# Mutating an antibody Fv against a DUF6908 domain-containing protein

The target, a DUF6908 domain-containing protein: MQTILHILKSAGGWNPGLSLTIDNAPYMPLVIEALDELGPCGLPALSVAHYGEQNGDLMRDPEMCFELSLAGSIADLNPFYYRNDYIGCEQWSRFITGTDYAYVCNLHRQHVSFAKVWDRNLQSQGFAEAFEQQRKQAA

The starting antibody Fv: VH: QVQLVQSGAEVKKPGASVKVSCKAFGYNLLRSILHWVRQAPGQGLEWVGWIFPYNDLTNYAQKFQGRVTMTRDTSISTAYMELSRLRSDDTAVYYCARMIGFSPEPYIWGQGTMVTVSS VL: DIQMTQSPSSVSASVGDRVTIACRASESVSYYLNWYQQRPGKAPQLLIYAASSLQSGVPSRFSGSGSGTDFTLTINSLQPEDFATYYCQQKYGGSSTFGGGTKLEIK

Co-folded model of the target and the binder:
């Protein structure tokens, strides 16, 4: 999710309470939030989502959650969760059960593959540029 | 199973400081933000701030900036809120809370700590 | 700071009634709005998070709606246990603010 890493860097990095809504008509807004808790490997975590609405209810279409890892100057986003409320799908590819770490290898590969496709779409739709425009107007 | 247990009631004089403790049981204190919220008698809820024990980052409501300090001691799974230069209008019940998060673990509030500031 | 204006400050209602409580933010909080119920002498209990999501174990007669600046909590067919004080809370941008509260009384 290179588009998300770019947006995070421009927003001043990850911190608790980070909450960004990026408007980019005609596309659904992109919502990026720091989770109030660490991810399954004990790293900072964030949610990336498009939200729709059905009968006044908030609908994830989709939501993915990632751990943010920093190795020196290199940043990476490692998925652990996918949800889509319109198709009734909720998937954990990495999680904690009790004190144990669980890793669902095949599902994790699917999440990584989906994130790559989603990143190309976000890039082509201009979400990084939309965030920069929005940030400049707020300043 | 998951629980936040706060220190007992305190009576303080104006100008003093108070330090309220909040001990976590059944989860790792480092994993999530801990909020502090107060409620004066007969009044509404007032957010004081939060601490993220993982990196010791804090965020305080503007009203308390310069008077409140939030800390933690991860070796005993305990967070603290210290409020200085107490006034009579600081009389309130102070709560620590783990608010709604991503994991399936329940959100919880501590039982509250009554702090009374009187001459 | 984002200010939260909650109305009414109190409401008197009978069992079986429908009650609507409003919360308005001074600037957009997107969907980052929670609703709490508080009984006297107790800590607040979460009812609704993310504007419209019902917390586990909360009866379906509670519902939330809205986004941006205007939000509502609706209680359909009031029960005796619903007489309490209700608060909205915004959690936008890493800070938080509560509304002033709405006391729901029987009669």
């Amino acid at each position: 999710m290179q588009t998300i890493l770019h947006i995070l860097k421009s927003a001043g990095g990850w911190n608790p309470g980070l909450s960004l809504t990026i408007d980019n008509a005609p596309y659904m807004p992109l919502v990026i939030e720091a989770l109030d808790e660490l991810g399954p490997c004990g790293l900072p975590a964030l949610s990336v989502a498009h939200y729709g609405e059905q009968n006044g209810d908030l609908m994830r279409d989709p939501e993915m959650c990632f751990e943010l890892s920093l190795a020196g100057s290199i940043a990476d986003l490692n998925p652990f969760y996918y949800r889509n409320d319109y198709i009734g799908c909720e998937q954990w590819s990495r999680f904690i059960t009790g004190t144990d770490y669980a890793y669902v290898c095949n599902l994790h590969r699917q999440h990584v593959s989906f994130a790559k496709v989603w990143d190309r779409n976000l890039q082509s739709q201009g979400f990084a540029e939309a965030f920069e425009q929005q940030r400049k107007q707020a300043a | 199973q998951v629980q936040l247990v706060q220190s007992g009631a305190e009576v303080k004089k104006p100008g003093a400081s108070v330090k309220v403790s909040c001990k976590a049981f059944g989860y790792n204190l480092l994993r999530s933000i801990l909020h502090w919220v107060r409620q004066a008698p007969g009044q509404g809820l007032e957010w004081v701030g939060w601490i993220f024990p993982y990196n010791d980052l804090t965020n305080y409501a503007q009203k308390f900036q310069g008077r409140v300090t939030m800390t933690r001691d991860t070796s005993i799974s305990t967070a603290y809120m210290e409020l200085s230069r107490l006034r009579s209008d600081d009389t309130a019940v102070y709560y620590c809370a783990r608010m709604i998060g991503f994991s399936p673990e329940p959100y919880i509030w501590g039982q509250g700590t009554m702090v009374t500031v009187s001459s | 700071d984002i200010q939260m204006t909650q109305s009414p400050s109190s409401v008197s209602a009978s069992v079986g009634d429908r009650v609507t409580i409003a919360c308005r933010a001074s600037e957009s909080v997107s969907y980052y709005l929670n609703w709490y119920q508080q009984r006297p002498g107790k800590a607040p209990q979460l009812l609704i998070y993310a504007a419209s999501s019902l917390q586990s174990g909360v009866p379906s007669r509670f519902s939330g709606s809205g986004s941006g600046t205007d939000f509502t909590l609706t209680i359909n067919s009031l029960q005796p246990e619903d007489f309490a004080t209700y608060y909205c809370q915004q959690k936008y941008g890493g800070s938080s603010t509560f509304g002033g509260g709405t006391k729901l009384e029987i009669k």

Heavy- and light-chain residues carry the prefixes H: and L:, target residues carry none, and numbering is sequential along each chain. Every structure and effect described here is computed, not measured.

The site centers on a target loop running from Leu35 to Gly39, which offers the acidic Asp36 and Glu37, nonpolar leucines and backbone available for hydrogen bonding. The heavy chain holds this loop and the hydrophobic surfaces beside it, while the light chain reaches Glu33, Asp36 and Leu58. The starting Fv is the first working design.

## H:leucine 30 to tyrosine and H:arginine 98 to isoleucine

With H:Tyr30 and H:Ile98, computed binding goes down sharply. H:Leu30 in CDR-H1 only grazes Leu38, whereas H:Arg98 in CDR-H3 forms a salt bridge with Glu37. Losing that charge pair is a plausible cause, but neither mutation is tested alone.

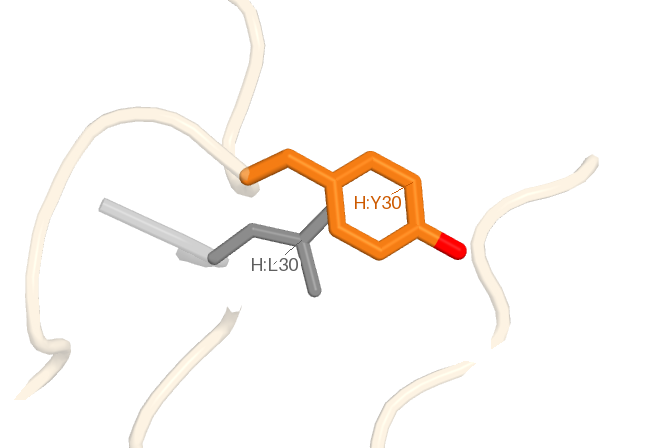
H:leucine 30 to tyrosine, with the old side chain gray and the new one orange; target residues, blue elsewhere, are too distant to draw. Here and below, any dashes link polar atoms that lie close in one sampled model; a bond that most other predictions lack is treated as absent in the text.

## H:tyrosine 54 to tryptophan and L:alanine 50 to isoleucine

H:Trp54 and L:Ile50 together send computed binding far down. H:Tyr54 in CDR-H2 rests against Leu38 and Pro44, and L:Ala50 in CDR-L2 has no lasting target contact. Either larger side chain might crowd its surroundings, though the modelled complex is too uncertain to tell.

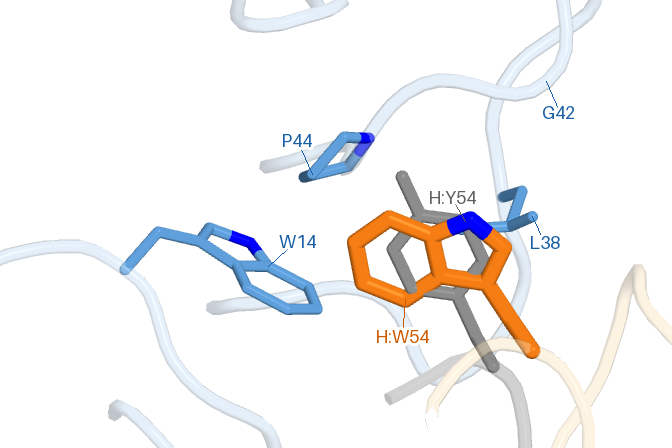
H:tyrosine 54 to tryptophan, beside Trp14, Leu38 and Pro44.

## H:phenylalanine 52 to serine

Computed binding goes down with H:Ser52. The original CDR-H2 ring lies against Trp14, Pro16 and Leu38, a hydrophobic patch that a small, polar serine probably cannot cover.

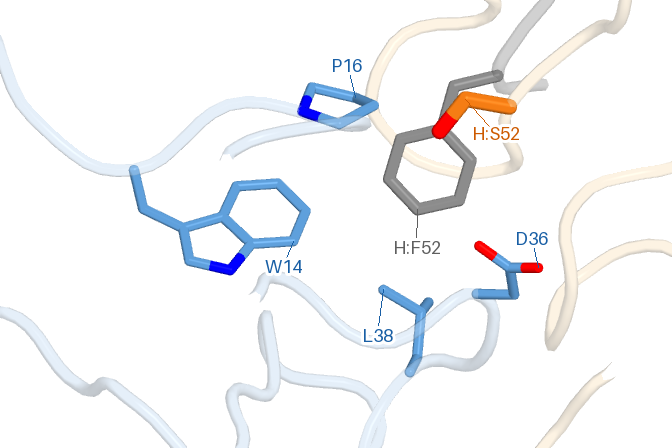
H:phenylalanine 52 to serine, with Trp14, Pro16, Asp36 and Leu38.

## H:arginine 31 to methionine and H:glycine 101 to alanine

Combining H:Met31 with H:Ala101 brings computed binding down. H:Arg31 in CDR-H1 pairs its backbone with that of Leu38, and its side chain hydrogen-bonds to the backbone of Leu38 and Gly39. Methionine cannot donate those side-chain bonds. Alanine may also restrict CDR-H3, where H:Gly101 brushes Glu37.

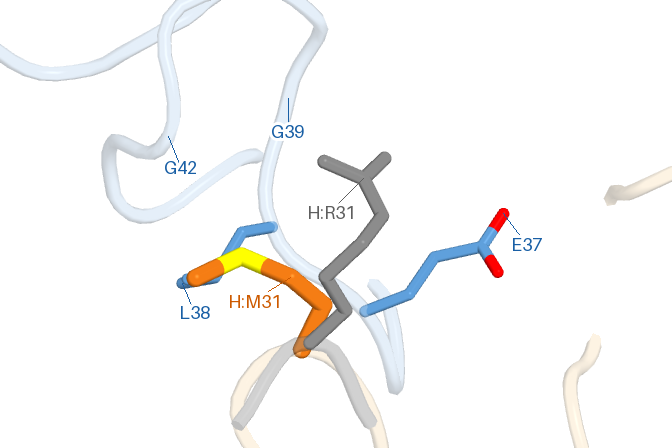
H:arginine 31 to methionine, overlaid on the earlier pose near Glu37, Leu38 and Gly39.

## H:arginine 31 to glutamine and L:tyrosine 31 to valine

In the design with H:Gln31 and L:Val31, computed binding goes down steeply. Glutamine can donate hydrogen bonds but lacks arginine's reach and charge, and valine removes a CDR-L1 ring that leans on Leu58. The pair may therefore loosen the hold of both chains.

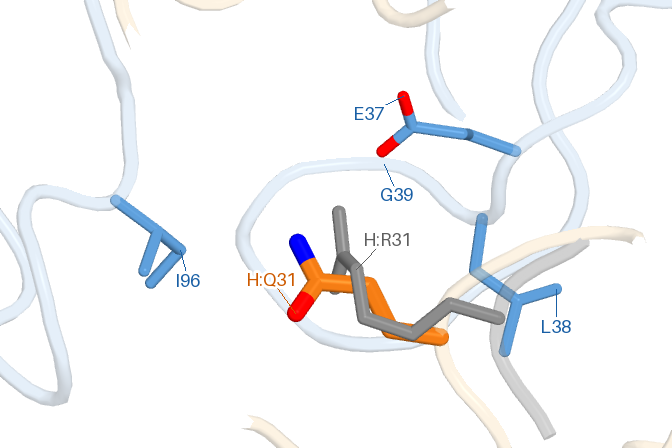
H:arginine 31 to glutamine, with Glu37, Leu38, Gly39 and Ile96.

## L:tyrosine 92 to histidine

L:His92 leaves computed binding about level, and the working design stands. At this CDR-L3 position tyrosine skims Ser19, and histidine skims Ser19 and Glu33. Neither ring appears to contribute much.

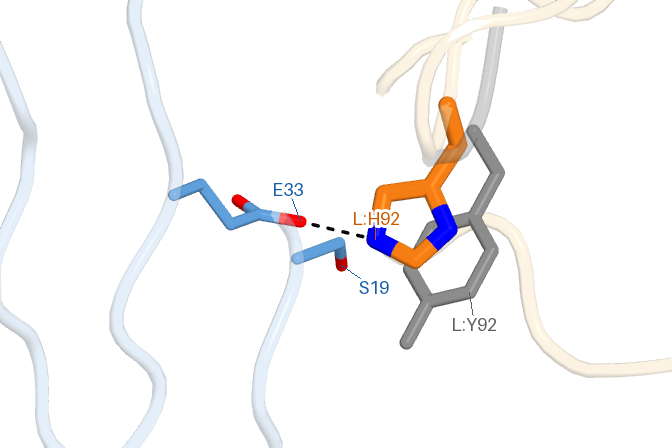
L:tyrosine 92 to histidine near Ser19 and Glu33, with the old binder overlaid on the new pose.

## L:serine 52 to lysine

With L:Lys52, computed binding goes down. The serine, in CDR-L2, makes no consistent target contact, and the variant cannot be placed reliably, so contacts do not explain the result.

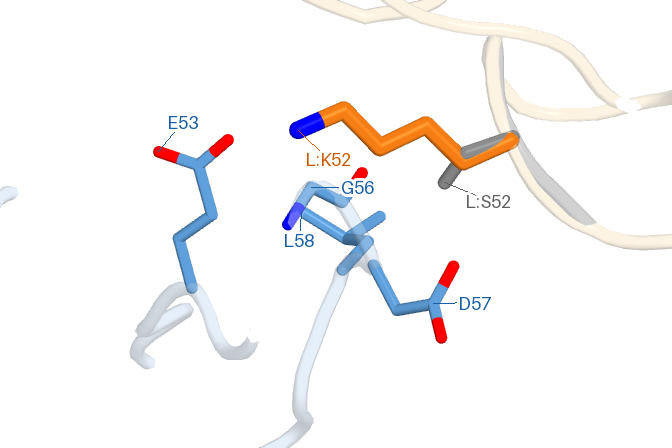
L:serine 52 to lysine, overlaid on the earlier pose near Glu53, Asp57 and Leu58.

## H:glycine 101 to histidine and L:serine 52 to histidine

Introducing H:His101 and L:His52 takes computed binding down. The glycine's contact with Glu37 is marginal, and the serine has no steady partner. Added bulk could disturb either loop, but there is no dependable model to show it.

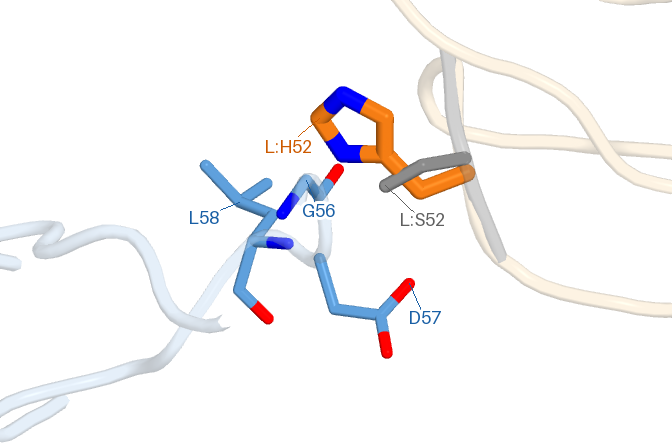
L:serine 52 to histidine, overlaid on the earlier pose near Gly56, Asp57 and Leu58.

## H:arginine 31 to isoleucine and H:phenylalanine 52 to alanine

Computed binding goes far down with H:Ile31 and H:Ala52. One mutation removes the side-chain hydrogen bonds to Leu38 and Gly39, and the other removes the ring over Trp14, Pro16 and Leu38. These losses probably compound each other.

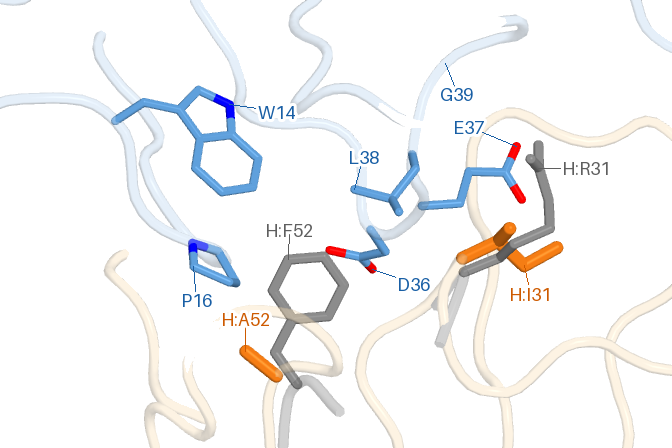
H:arginine 31 to isoleucine and H:phenylalanine 52 to alanine, overlaid on the earlier pose near Trp14, Pro16, Leu38 and Gly39.

## L:serine 30 to isoleucine and L:tyrosine 92 to arginine

With L:Ile30 and L:Arg92, computed binding goes up, and both enter the working design. Where serine had no steady contact, the CDR-L1 isoleucine lays a nonpolar surface against Tyr51 and Leu58. Where tyrosine only skimmed Ser19, arginine hydrogen-bonds to Ser19 and Thr21 and forms a salt bridge with Glu33.

Together these gains seem to outweigh two losses, the bond from H:Arg31 to Gly39 and the contact of L:Tyr31 with Leu58. Each mutation's share is unknown.

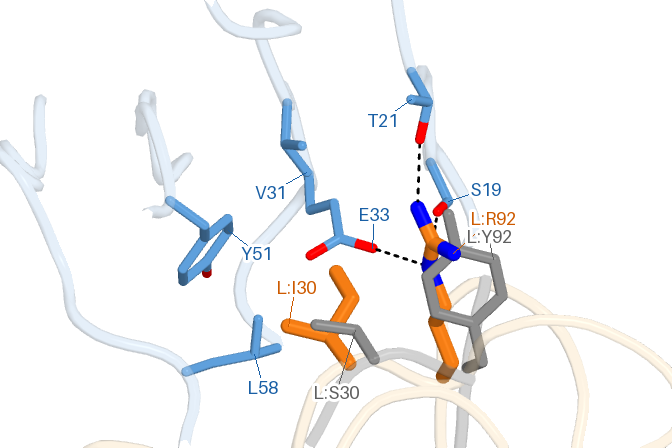
L:serine 30 to isoleucine and L:tyrosine 92 to arginine near Ser19, Thr21, Glu33, Tyr51 and Leu58, with the old binder overlaid on the new pose.

## H:serine 103 to aspartate

H:Asp103 drives computed binding down sharply. The CDR-H3 serine hydrogen-bonds to Glu37 through both backbone and side chain. Aspartate would put one carboxylate beside another, making repulsion the likely explanation.

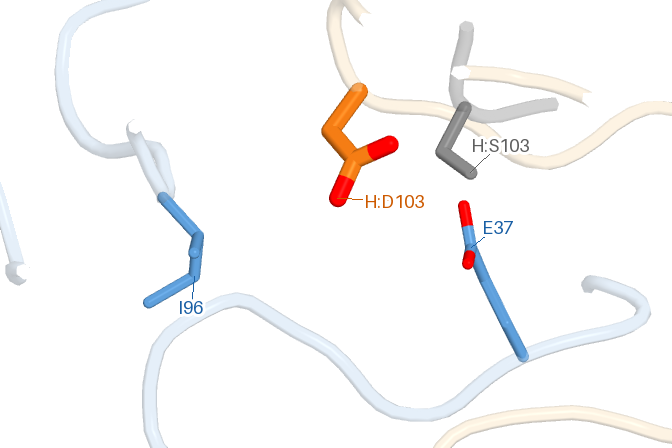
H:serine 103 to aspartate, with Glu37 and Ile96.

## H:leucine 30 to asparagine and H:serine 32 to histidine

Computed binding goes up with H:Asn30 and H:His32, and both are carried forward. Their partners are unchanged: asparagine grazes Leu38, and histidine sits against Glu37. Elsewhere, H:Arg31 regains its bond to Gly39, and H:Phe102 adds a backbone hydrogen bond to Asp36. The benefit may thus come from better seating of the heavy-chain loops.

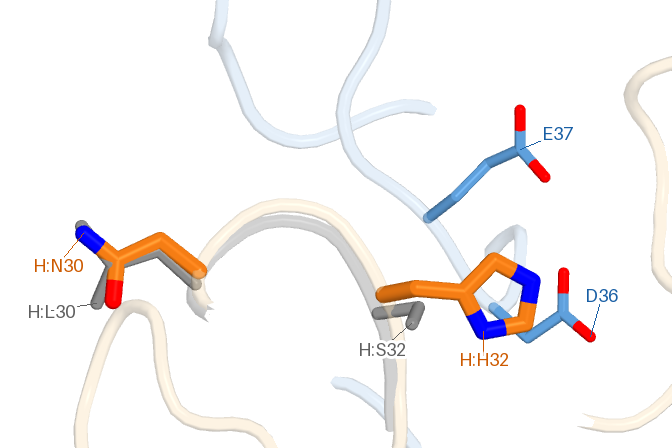
H:leucine 30 to asparagine and H:serine 32 to histidine, with Asp36 and Glu37.

## H:tyrosine 54 to asparagine and H:glycine 101 to asparagine

Pairing H:Asn54 with H:Asn101 sends computed binding steeply down. The first gives up the ring against Leu38 and Pro44, and the second adds a side chain where glycine lightly meets Asp36 and Glu37. Lost hydrophobic contact, crowding or both could be responsible.

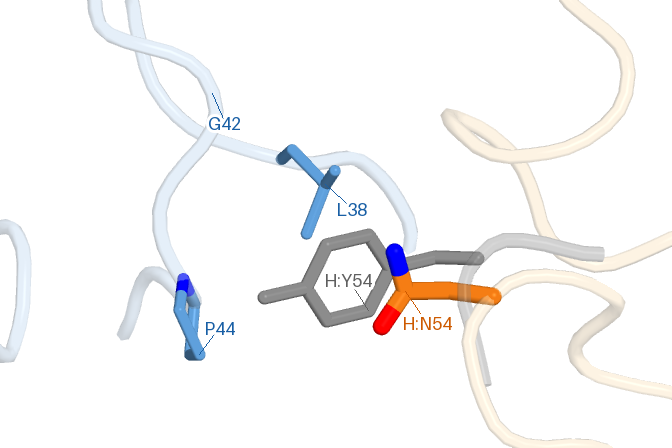
H:tyrosine 54 to asparagine, beside Leu38, Gly42 and Pro44.

## H:phenylalanine 102 to arginine and L:glycine 94 to asparagine

With H:Arg102 and L:Asn94, computed binding is essentially unchanged, and neither is kept. The CDR-H3 phenylalanine nestles among Leu35, Cys65, Tyr81 and Trp92. Arginine still lies against the first three, forms a salt bridge with Glu63, and trades the backbone bond to Asp36 for bonds to Glu37 and Trp92. In CDR-L3, asparagine meets Gly17 more fully than glycine does.

L:Tyr31 also gains hydrogen bonds to Tyr51 and Glu63, and H:Pro104 reaches Phe95, while H:Arg31 loses its side-chain bond to Leu38. The cost of burying a charge may offset the added contacts.

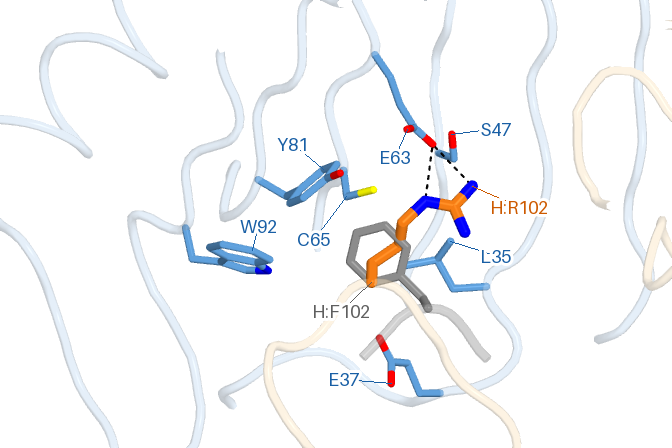
H:phenylalanine 102 to arginine, among Leu35, Glu63, Cys65, Tyr81 and Trp92.

## H:isoleucine 33 to methionine

H:Met33 moves computed binding up and joins the working design. Like isoleucine, this CDR-H1 residue lies against Asp36 and shares a backbone hydrogen bond with it. The difference appears at H:Phe52, which now also contacts Asp36 and Glu37. The flexible, unbranched methionine may let the ring settle closer to the target loop.

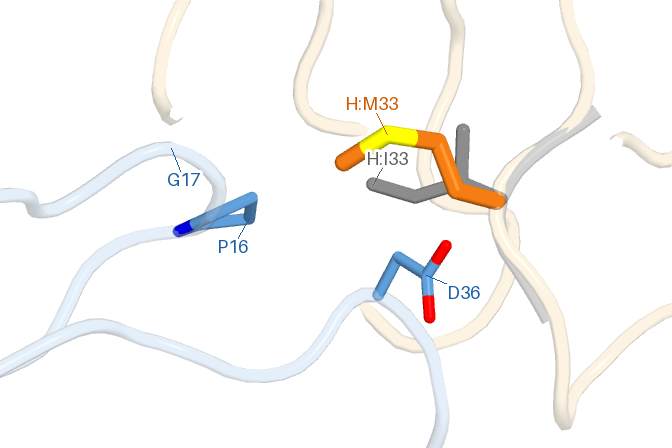
H:isoleucine 33 to methionine, with Pro16, Gly17 and Asp36.

## H:arginine 31 to aspartate and L:tyrosine 32 to asparagine

For the design carrying H:Asp31 and L:Asn32, computed binding goes down. Aspartate preserves the backbone pairing with Leu38 but loses arginine's side-chain bonds to Leu38 and Gly39. In CDR-L1, L:Tyr32 both rests on Glu33 and hydrogen-bonds to it, whereas the shorter asparagine hardly reaches it. Either loss could matter.

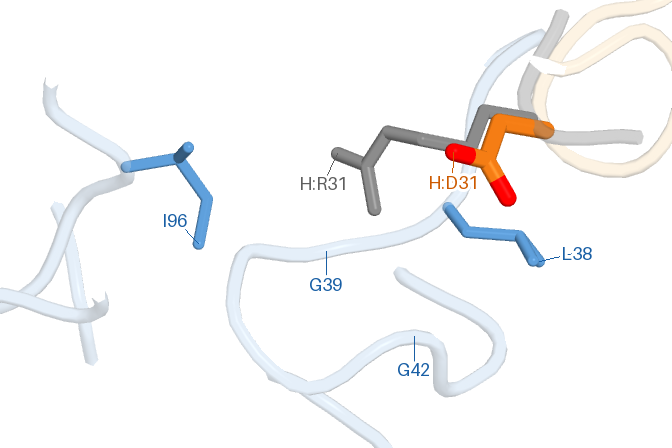
H:arginine 31 to aspartate, with Leu38, Gly39, Gly42 and Ile96.

## H:phenylalanine 52 to asparagine

Computed binding goes down sharply with H:Asn52. In the working design the ring spans Trp14, Pro16 and Asp36 through Leu38. The variant has no trustworthy placement, but as with serine, a small polar group seems a poor substitute for that broad nonpolar face.

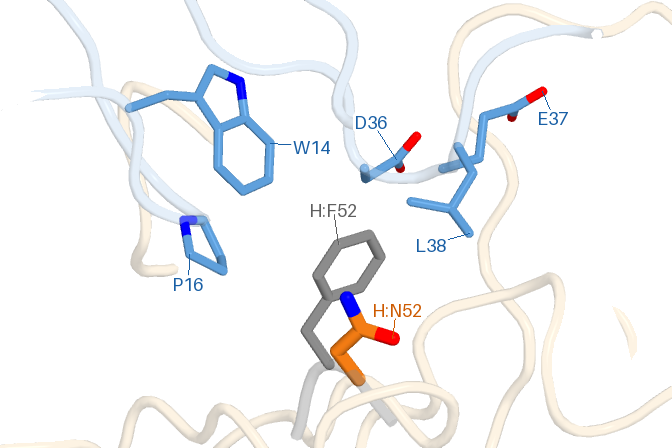
H:phenylalanine 52 to asparagine, overlaid on the earlier pose near Trp14, Pro16 and Asp36 through Leu38.

## The final design

The best design overall carries H:Asn30, H:His32, H:Met33, L:Ile30 and L:Arg92. Its computed binding is far above that of the starting Fv, and its interface is predicted with moderate confidence.

The final sequence: VH: QVQLVQSGAEVKKPGASVKVSCKAFGYNLNRHMLHWVRQAPGQGLEWVGWIFPYNDLTNYAQKFQGRVTMTRDTSISTAYMELSRLRSDDTAVYYCARMIGFSPEPYIWGQGTMVTVSS VL: DIQMTQSPSSVSASVGDRVTIACRASESVIYYLNWYQQRPGKAPQLLIYAASSLQSGVPSRFSGSGSGTDFTLTINSLQPEDFATYYCQQKRGGSSTFGGGTKLEIK

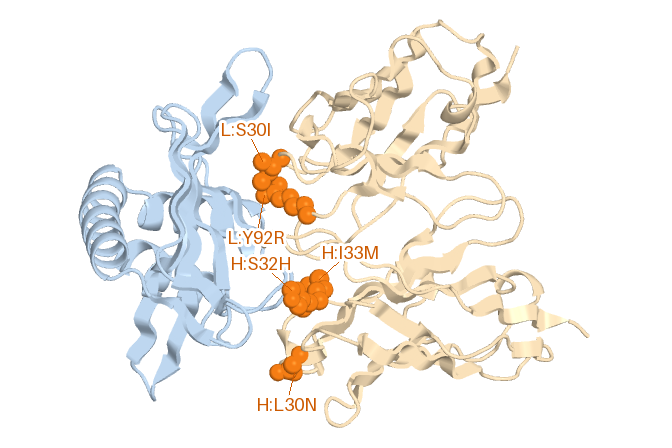
The final complex, with the target pale blue, the binder pale orange and the side chains that differ from the start as orange spheres.

## What this target wants from a binder

The predictions favor hydrogen-bond donors and positive charge around the loop from Asp36 to Gly39. H:Arg31 and H:Met33 pair with its backbone, H:His32 and H:Ser103 meet Glu37, and L:Lys91 forms a salt bridge with Asp36. Aromatic rings suit the neighboring hydrophobic surfaces, most clearly H:Phe52, alongside H:Trp50, H:Tyr54 and H:Phe102. The last tolerates arginine in one paired design.

On the target's strands, the predictions favor nonpolar contact with Tyr51 and Leu58, supplied by L:Ile30 and L:Tyr31, and donors long enough to reach Glu33, supplied by L:Tyr32 and L:Arg92.

They disfavor small or polar replacements for H:Phe52, an acid in place of H:Ser103, and lysine in place of L:Ser52. Replacing H:Arg31, H:Tyr54 or H:Gly101 also looks unfavorable, although that evidence comes only from paired mutations.